# Reading Side-Chain Substitutions in a Nanobody

The target is a thiamine-binding protein domain-containing protein from Hyphomicrobiales.

Target sequence: MRVSADLCIVPMGVGPSVSPYVREIKGIIESSGLTATMHPNGTNIEGELSEICALAERCEARLAELGVQRTFFTLIFSTRRDKDQSMADKLAAVS

Starting nanobody, numbered sequentially rather than by an antibody scheme: DVQLQASGGGSVQAGGSLRLSCVASQNIEDAFFLGWYRQVPGSQRERVALIYSGEPEYAGSVEGRFTISRDNAKNSIYLQMNNLKPEDSAVYYCRALLPLWYWGQGTQVTVSS

Modelled complex:
């Protein structure tokens, strides 16, 4: 099932520099080839829900490998089974 | 760099069977995602079958006819395709999350009426 999701991953308790962790997460997202748009509160990702879930799980596992002990992690999406729509189609419909 | 080598495609009459194989150049035991996709010319690649967290998932059009499986000892992913139909004709690709996302090369499946 294809969805548009917002993924936010915040490493916690890692000191003042989060850049190395953000760089690692970006690499995993980019290697997916999924349509991804970064914004101030996270990354919007379009794709199969199972792909997005696997990507999210991989990102968490990578942060654990890098010694991150705590994360704030959200994955927000909606589903619609009565009509096939992309997020772009939904935004166009309400404009 | 990880390589995924897909094979086992070919021509078959409707109602026939094929088994696709995908061999990874590294261990797949810890893969976060393994799957098979297919593409007809002029269309996007579509999901056929996947293994992610628990039981396999299938596209509705192939459920009951196709079976995805894995053999960690051989670093291999399989797609058993039974009762093939002309609409199953496509280039089939394997995909994996290891530790980044990778695509295999395609293998052509042609099903004649």
């Amino acid at each position: 099932m294809r969805v548009s999701a917002d993924l936010c991953i915040v490493p916690m308790g890692v000191g003042p520099s989060v850049s190395p962790y953000v760089r690692e997460i970006k690499g995993i997202i980019e290697s997916s080839g999924l349509t991804a748009t970064m914004h101030p509160n996270g990354t919007n990702i379009e794709g199969e829900l199972s792909e997005i879930c696997a990507l999210a799980e991989r990102c968490e596992a990578r942060l654990a490998e890098l010694g991150v002990q705590r994360t704030f992690f959200t994955l927000i999406f909606s589903t619609r089974r009565d009509k096939d729509q992309s997020m772009a189609d939904k935004l166009a419909a309400v404009s | 760099d990880v390589q995924l080598q897909a094979s086992g495609g070919g021509s078959v009459q409707a109602g026939g069977s094929l088994r696709l194989s995908c061999v990874a150049s590294q261990n797949i035991e810890d893969a976060f995602f393994l799957g098979w996709y297919r593409q007809v010319p002029g269309s996007q690649r579509e999901r056929v079958a996947l293994i992610y967290s628990g039981e396999p998932e299938y596209a509705g059009s192939v459920e009951g006819r196709f079976t995805i499986s894995r053999d960690n000892a051989k670093n291999s992913i399989y797609l058993q395709m039974n009762n093939l139909k002309p609409e199953d004709s496509a280039v089939y690709y394997c995909r994996a999350l290891l530790p980044l996302w990778y695509w295999g090369q395609g293998t052509q499946v042609t099903v004649s009426s």

All structures and binding effects described here are inferred by computation, not observed in experiments.

## Mutant 1

Q: The starting nanobody has no reliably modelled position on the target, so its contacts are unknown. What does phenylalanine in place of Trp101, in CDR3, do?

A: Predicted affinity falls. The mutant cannot be placed reliably either, so no contacts explain the difference.

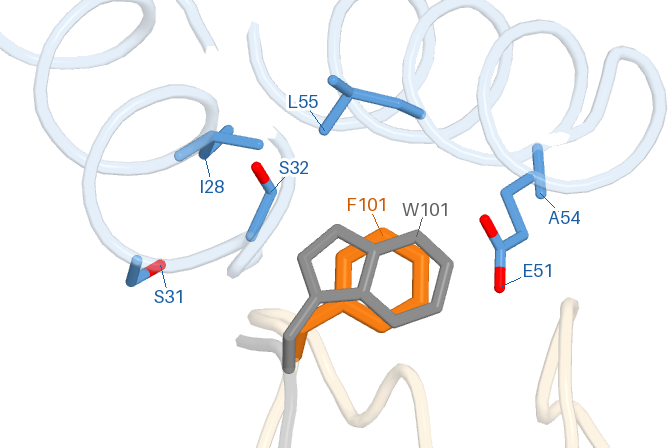
Phenylalanine in place of Trp101 near target Ile28, Ser31 and Ser32, with the old side chain gray, the new one orange and target residues blue. The close-ups each come from a single predicted structure, whose polar contacts are dashed; the description keeps to bonds found in a majority of the models.

## Mutant 2

Q: With contacts still undefined, what follows from arginine in place of Pro99 and phenylalanine in place of Leu100, both in CDR3?

A: This mutant comes out far ahead in the prediction and becomes the parent sequence, on which further substitutions are made. A defined interface appears. Phe100 rests against the target's helical Gly27, Ile28 and Ser31, while Arg99 makes a backbone hydrogen bond to target Arg58, despite the like charge of target Arg62 nearby. Glycine may leave room for a flat ring, and removing proline may free the loop's backbone, but neither substitution can be credited alone.

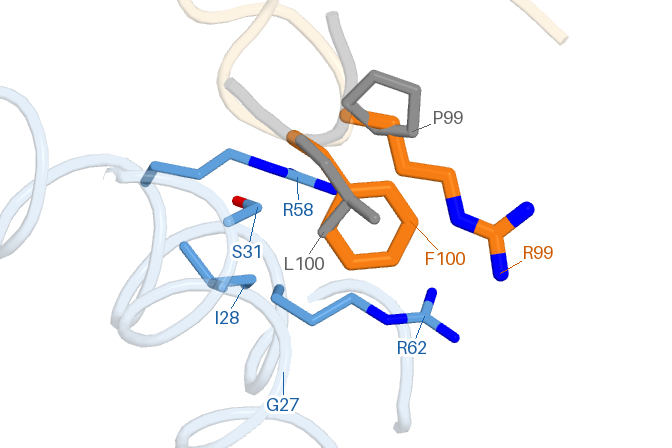
Arginine in place of Pro99 and phenylalanine in place of Leu100, with target Gly27, Ile28, Ser31, Arg58 and Arg62.

## Mutant 3

Q: CDR1's Phe32 touches target Glu57, Arg58 and Ala61. In CDR3, Leu97 touches target Ala54 and Arg58, and Arg99 hydrogen-bonds to that arginine. What about leucine in place of Phe32, with isoleucine in place of both Leu97 and Arg99?

A: Predicted affinity falls sharply, and the nanobody loses its defined position. All the new side chains are hydrophobic, which suggests that greasiness is not enough without the appropriate shape.

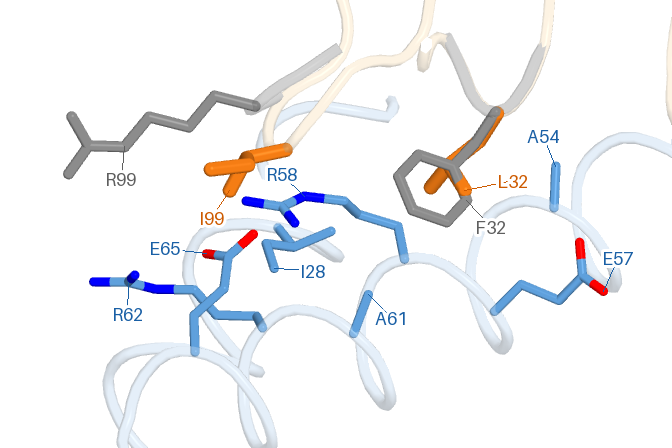
Leucine in place of Phe32 and isoleucine in place of Arg99, overlaid on the parent's pose near target Glu57, Arg58 and Arg62.

## Mutant 4

Q: Phe32 lies against target Glu57, Arg58 and Ala61, and CDR3's Leu98 has a backbone hydrogen bond to Arg58. Trp101 touches target Ser31, Ser32, Glu51 and Leu55, with a backbone hydrogen bond to Ser31. How do proline in place of Phe32, alanine in place of Leu98 and phenylalanine in place of Trp101 fare?

A: They come out far behind in the prediction, with no dependable complex. Proline may distort CDR1 while the smaller side chains loosen CDR3.

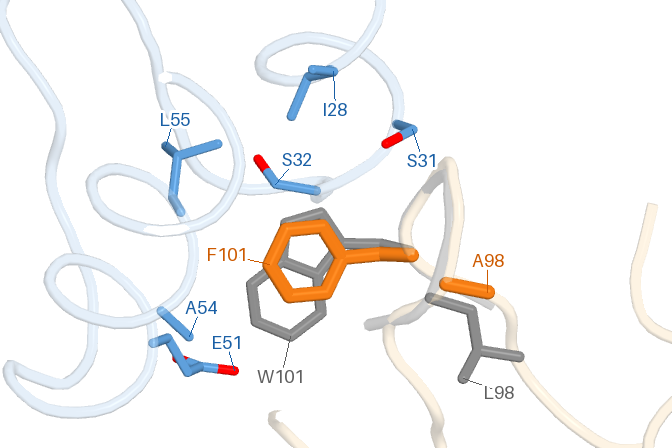
Phenylalanine in place of Trp101 and alanine in place of Leu98, with target Ser31, Ser32, Glu51 and Leu55.

## Mutant 5

Q: CDR2's Tyr52 touches target Cys53 and Ala54 and hydrogen-bonds to target Glu57. Arg99 and Trp101 make backbone hydrogen bonds to target Arg58 and Ser31, respectively. What happens with leucine in place of Tyr52, tryptophan in place of Arg99 and tyrosine in place of Trp101?

A: Predicted affinity falls steeply, and the placement becomes uncertain. Leucine cannot reproduce tyrosine's hydrogen bond, though either CDR3 substitution could matter as much.

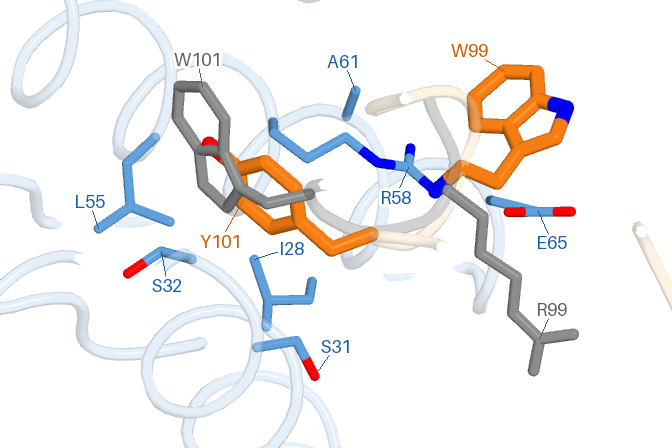
Tyrosine in place of Trp101 and tryptophan in place of Arg99, with target Ser31, Ser32, Leu55 and Arg58.

## Mutant 6

Q: CDR1's Phe33 sits against target Ser50, Glu51 and Ala54. What is the effect of tyrosine in place of Phe33?

A: Predicted affinity rises, making this the parent sequence. The ring keeps the same neighbours, while the nanobody's framework Arg47 now touches target Glu48 and hydrogen-bonds to target Ser50. The added hydroxyl plausibly suits this polar patch, but it makes no modelled hydrogen bond to the target, so the benefit may be indirect.

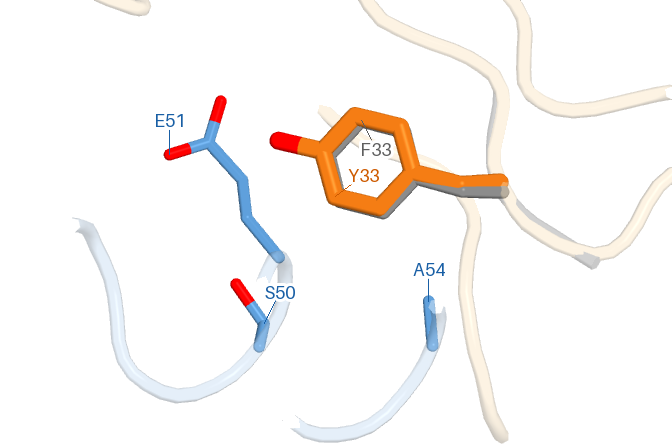
Tyrosine in place of Phe33, with target Ser50, Glu51 and Ala54.

## Mutant 7

Q: Leu97 meets target Ala54 and Arg58, Phe100 covers target Gly27, Ile28 and Ser31, and Trp101 spans target Ser31, Ser32, Glu51 and Leu55. What comes of phenylalanine in place of both Leu97 and Trp101, plus serine in place of Phe100?

A: The mutant comes out far behind in the prediction and cannot be placed with confidence. Serine probably gives up useful nonpolar surface, and the other substitutions may add crowding at position 97 and a gap at 101.

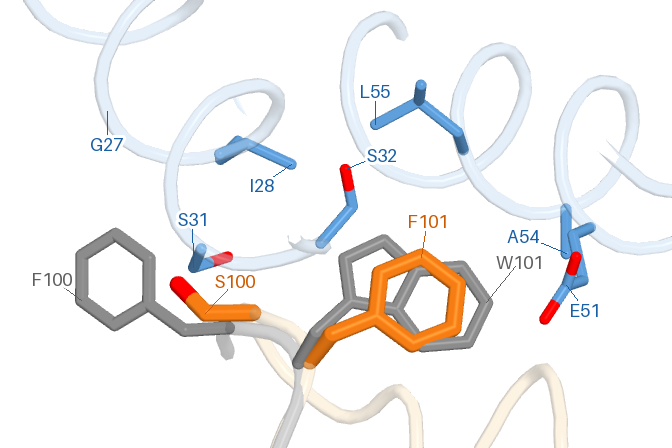
Phenylalanine in place of Trp101 and serine in place of Phe100, overlaid on the parent's pose near target Gly27, Ile28 and Ser31.

## Mutant 8

Q: Tyr33 contacts target Ser50, Glu51 and Ala54, whereas CDR2's Glu55 has no consistent partner on the target. How do phenylalanine in place of Tyr33 and aspartate in place of Glu55 compare?

A: Predicted affinity falls. Phe33 no longer reaches target Ser50, Arg47 lets go of target Glu48 and Ser50, and Asp55 remains unengaged. Since this undoes mutant 6, the missing hydroxyl is the likelier cause.

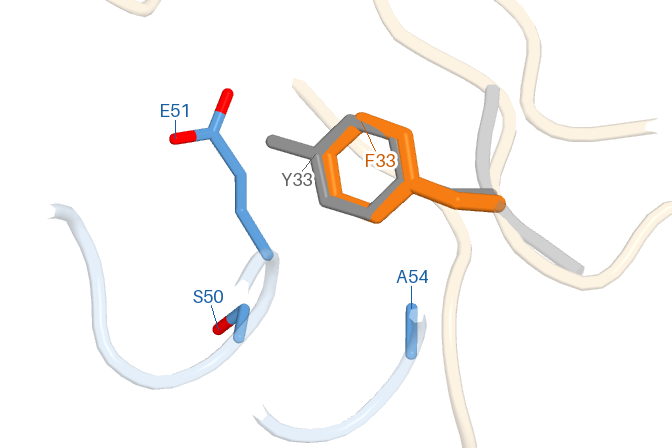
Phenylalanine in place of Tyr33, with target Ser50, Glu51 and Ala54.

## Mutant 9

Q: Tyr33 and Tyr52 both touch target Ser50 and Ala54, with Tyr52 also meeting target Cys53 and hydrogen-bonding to target Glu57. Phe100 covers target Gly27, Ile28 and Ser31. What about phenylalanine in place of Tyr33, methionine in place of Tyr52 and tyrosine in place of Phe100?

A: The combination comes out behind in the prediction. Tyr100 keeps the old ring's contacts, and Arg99 gains a salt bridge to target Glu24. However, Met52 reaches only target Ser50 and Ala54, Phe33 loses Ser50, and Arg47 disengages. The lost polar contacts probably outweigh the gain.

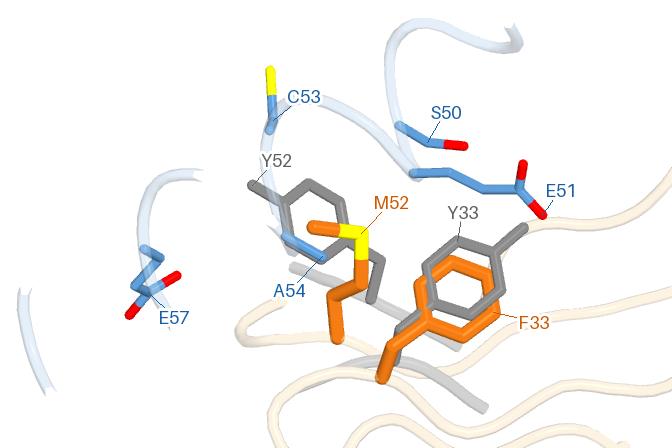
Methionine in place of Tyr52 and phenylalanine in place of Tyr33, with target Ser50, Cys53, Ala54 and Glu57.

## Mutant 10

Q: Phe32 touches target Glu57, Arg58 and Ala61, and Tyr33 touches target Ser50, Glu51 and Ala54. CDR3's Arg95 forms a salt bridge with target Glu51 and hydrogen-bonds to the backbone of target Ser32. What follows from methionine in place of Phe32, phenylalanine in place of Tyr33 and asparagine in place of Arg95?

A: Predicted affinity rises, and all three enter the parent sequence. Met32 keeps target Glu57 and Arg58, Phe33 keeps target Glu51 and Ala54, and Asn95 makes no lasting contact. Elsewhere, framework Tyr37 meets target Glu51, Leu50 meets target Ser50, and Tyr52 hydrogen-bonds to the backbone of target Cys53. Some contacts go, including Arg47's bond to target Ser50 and Phe100's contact with target Ser31.

Removing the hydroxyl at position 33 looks unfavorable in earlier mutants, so the gain probably comes from Met32, Asn95 or both, perhaps by letting the nanobody settle differently.

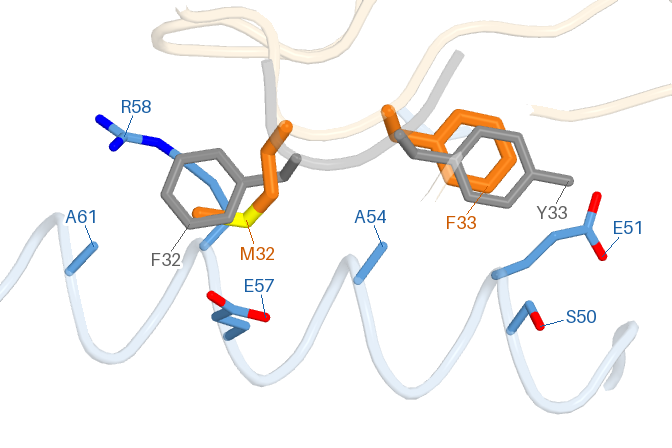
Methionine in place of Phe32 and phenylalanine in place of Tyr33, with target Glu51, Ala54, Glu57 and Arg58.

## Mutant 11

Q: CDR2's Leu50 leans on target Ser50, and Leu97 on target Ala54 and Arg58. How do glycine in place of Leu50 and phenylalanine in place of Leu97 fare?

A: They come out far behind in the prediction, leaving no trustworthy arrangement. Glycine removes a contacting side chain, and phenylalanine may be too bulky against the helix. Either could be responsible.

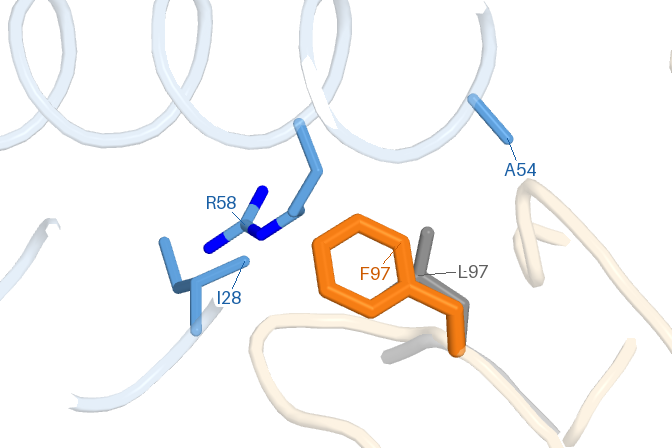
Phenylalanine in place of Leu97, overlaid on the parent's pose near target Ile28, Ala54 and Arg58.

## Mutant 12

Q: Leu50 touches target Ser50, and Leu98 makes a backbone hydrogen bond to target Arg58. What do arginine in place of Leu50 and valine in place of Leu98 do?

A: Predicted affinity falls a long way. Yet Arg50 hydrogen-bonds to target Ser50, Val98 keeps the backbone bond, and Phe100 regains target Ser31. Meanwhile, the nanobody's own Glu57 loses its bond to target Ser50, Trp101 trades target Ile28 for Glu51 and Leu55, and Trp103 loses its packing against target Ser32. Arginine may displace an existing partner, but the contacts do not clearly explain so large a drop.

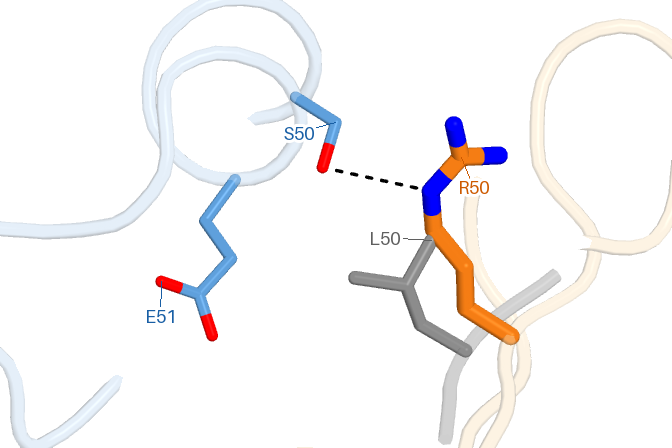
Arginine in place of Leu50, with target Ser50 and Glu51.

## Mutant 13

Q: Tyr52 lies along target Ser50, Cys53 and Ala54, hydrogen-bonding to the Cys53 backbone and target Glu57. Arg99 now pairs with target Glu24 besides its backbone bond to target Arg58. What happens with leucine in place of Tyr52 and tyrosine in place of Arg99?

A: The prediction puts this mutant far behind, without a settled binding position. Giving up both the hydrogen-bonding ring at position 52 and the positive charge at 99 is a plausible reason.

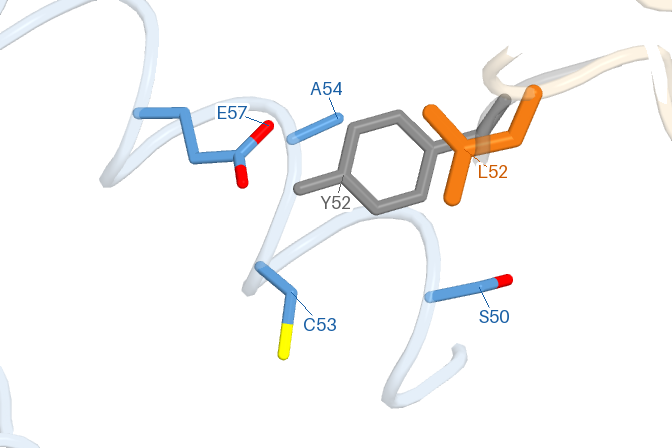
Leucine in place of Tyr52, with target Ser50, Cys53, Ala54 and Glu57.

## Mutant 14

Q: Phe100 rests on target Gly27 and Ile28. What is the effect of proline in place of Phe100?

A: Predicted affinity falls sharply, and the interface is no longer defined. This single substitution suffices, probably because proline removes the aromatic surface, constrains the loop's backbone, or both.

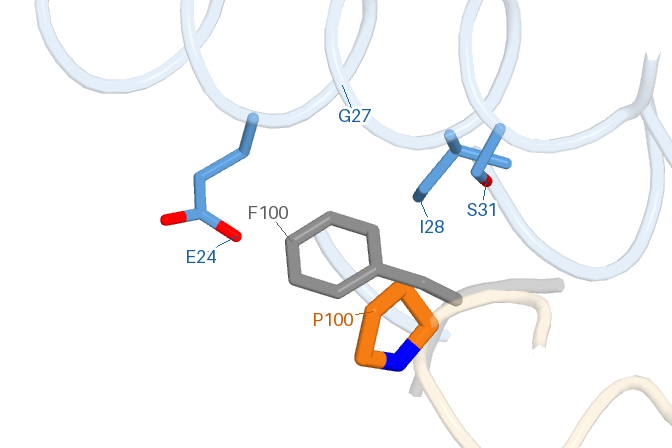
Proline in place of Phe100, overlaid on the parent's pose near target Glu24, Gly27, Ile28 and Ser31.

## Mutant 15

Q: Leu97 touches target Ala54 and Arg58. Trp101 contacts target Ile28, Ser31, Ser32 and Ala54, with a backbone bond to Ser31. What about glutamine in place of Leu97 and serine in place of Trp101?

A: The pair comes out far behind in the prediction, and no reliable complex emerges. These polar side chains likely cover the target's nonpolar Ile28 and Ala54 poorly.

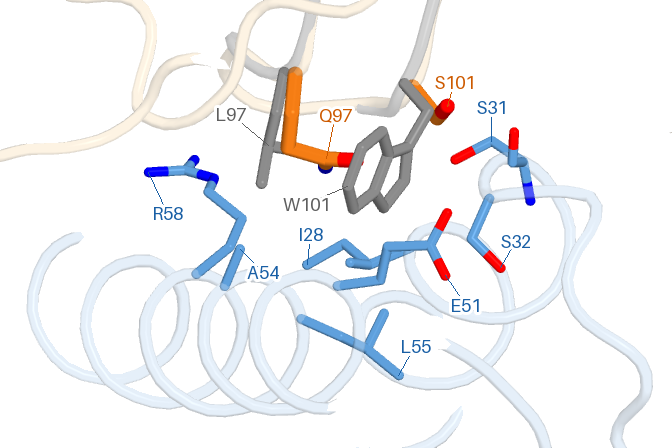
Serine in place of Trp101 and glutamine in place of Leu97, overlaid on the parent's pose near target Ile28, Ser31, Ala54 and Arg58.

## Mutant 16

Q: Phe33 sits against target Glu51 and Ala54. What does glycine in place of Phe33 do?

A: Predicted affinity falls steeply. Gly33 has no persistent contact with the target, and Trp101 loses target Ile28, although Leu50 gains target Glu51. The ring probably fills space that helps seat the rest of the interface.

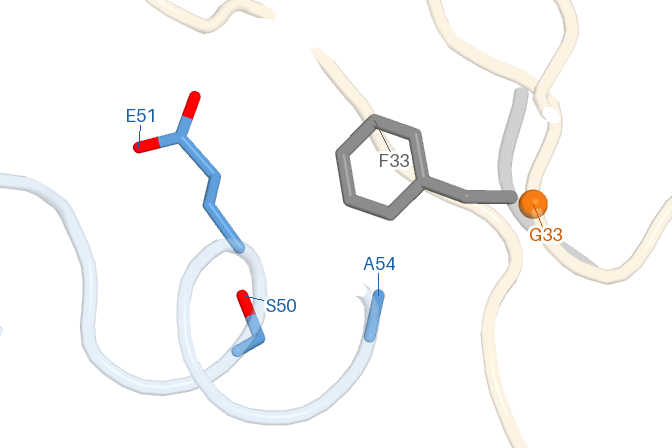
Glycine in place of Phe33, with target Ser50, Glu51 and Ala54.

## What the predictions favor

Mutant 10 is the best design overall, far ahead of the start in predicted affinity and with a confidently modelled interface. It carries Met32, Asn95, Arg99 and Phe100, with position 33 back to its original phenylalanine.

Final sequence: DVQLQASGGGSVQAGGSLRLSCVASQNIEDAMFLGWYRQVPGSQRERVALIYSGEPEYAGSVEGRFTISRDNAKNSIYLQMNNLKPEDSAVYYCNALLRFWYWGQGTQVTVSS

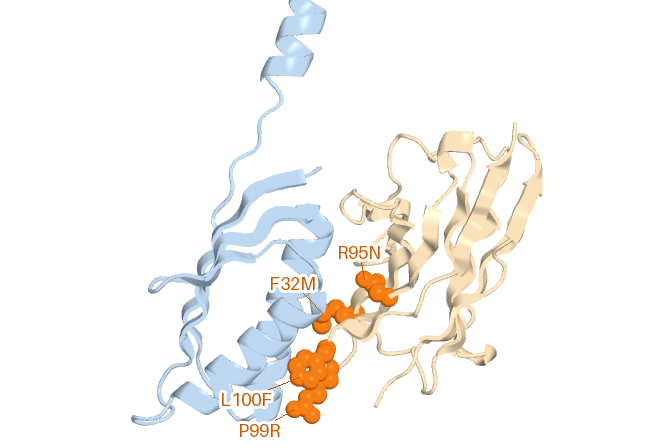
The whole final complex, with the target pale blue, the nanobody pale orange and side chains that differ from the start as orange spheres.

The predictions favor a CDR3 that lays nonpolar side chains across the target's helices: an aromatic ring at position 100 over target Gly27 and Ile28, tryptophan at 101 reaching from target Ile28 to Ala54, and leucine at 97 against target Ala54 and Arg58. Backbone hydrogen bonds to target Ser31 and Arg58 accompany this packing, and arginine at 99 offers a partner for target Glu24.

Along the target helix from Ser50 to Arg58, they favor an aromatic ring at nanobody position 33, with tyrosine ahead in the only direct comparison with phenylalanine, along with a hydrogen-bonding tyrosine at 52 and leucine at 50. Methionine at 32 and asparagine at 95 are supported only in combination. The nanobody's Tyr37, Arg47, Glu57 and Trp103 add polar contacts to target Glu51, Glu48, Ser50 and Ser31, respectively.

The clearest things to avoid are glycine at 33 and proline at 100. Every mutant that shrinks Trp101 or replaces Leu50, Tyr52, Leu97, Leu98 or Arg99 also comes out behind in the prediction, though nearly all that evidence comes from combined substitutions.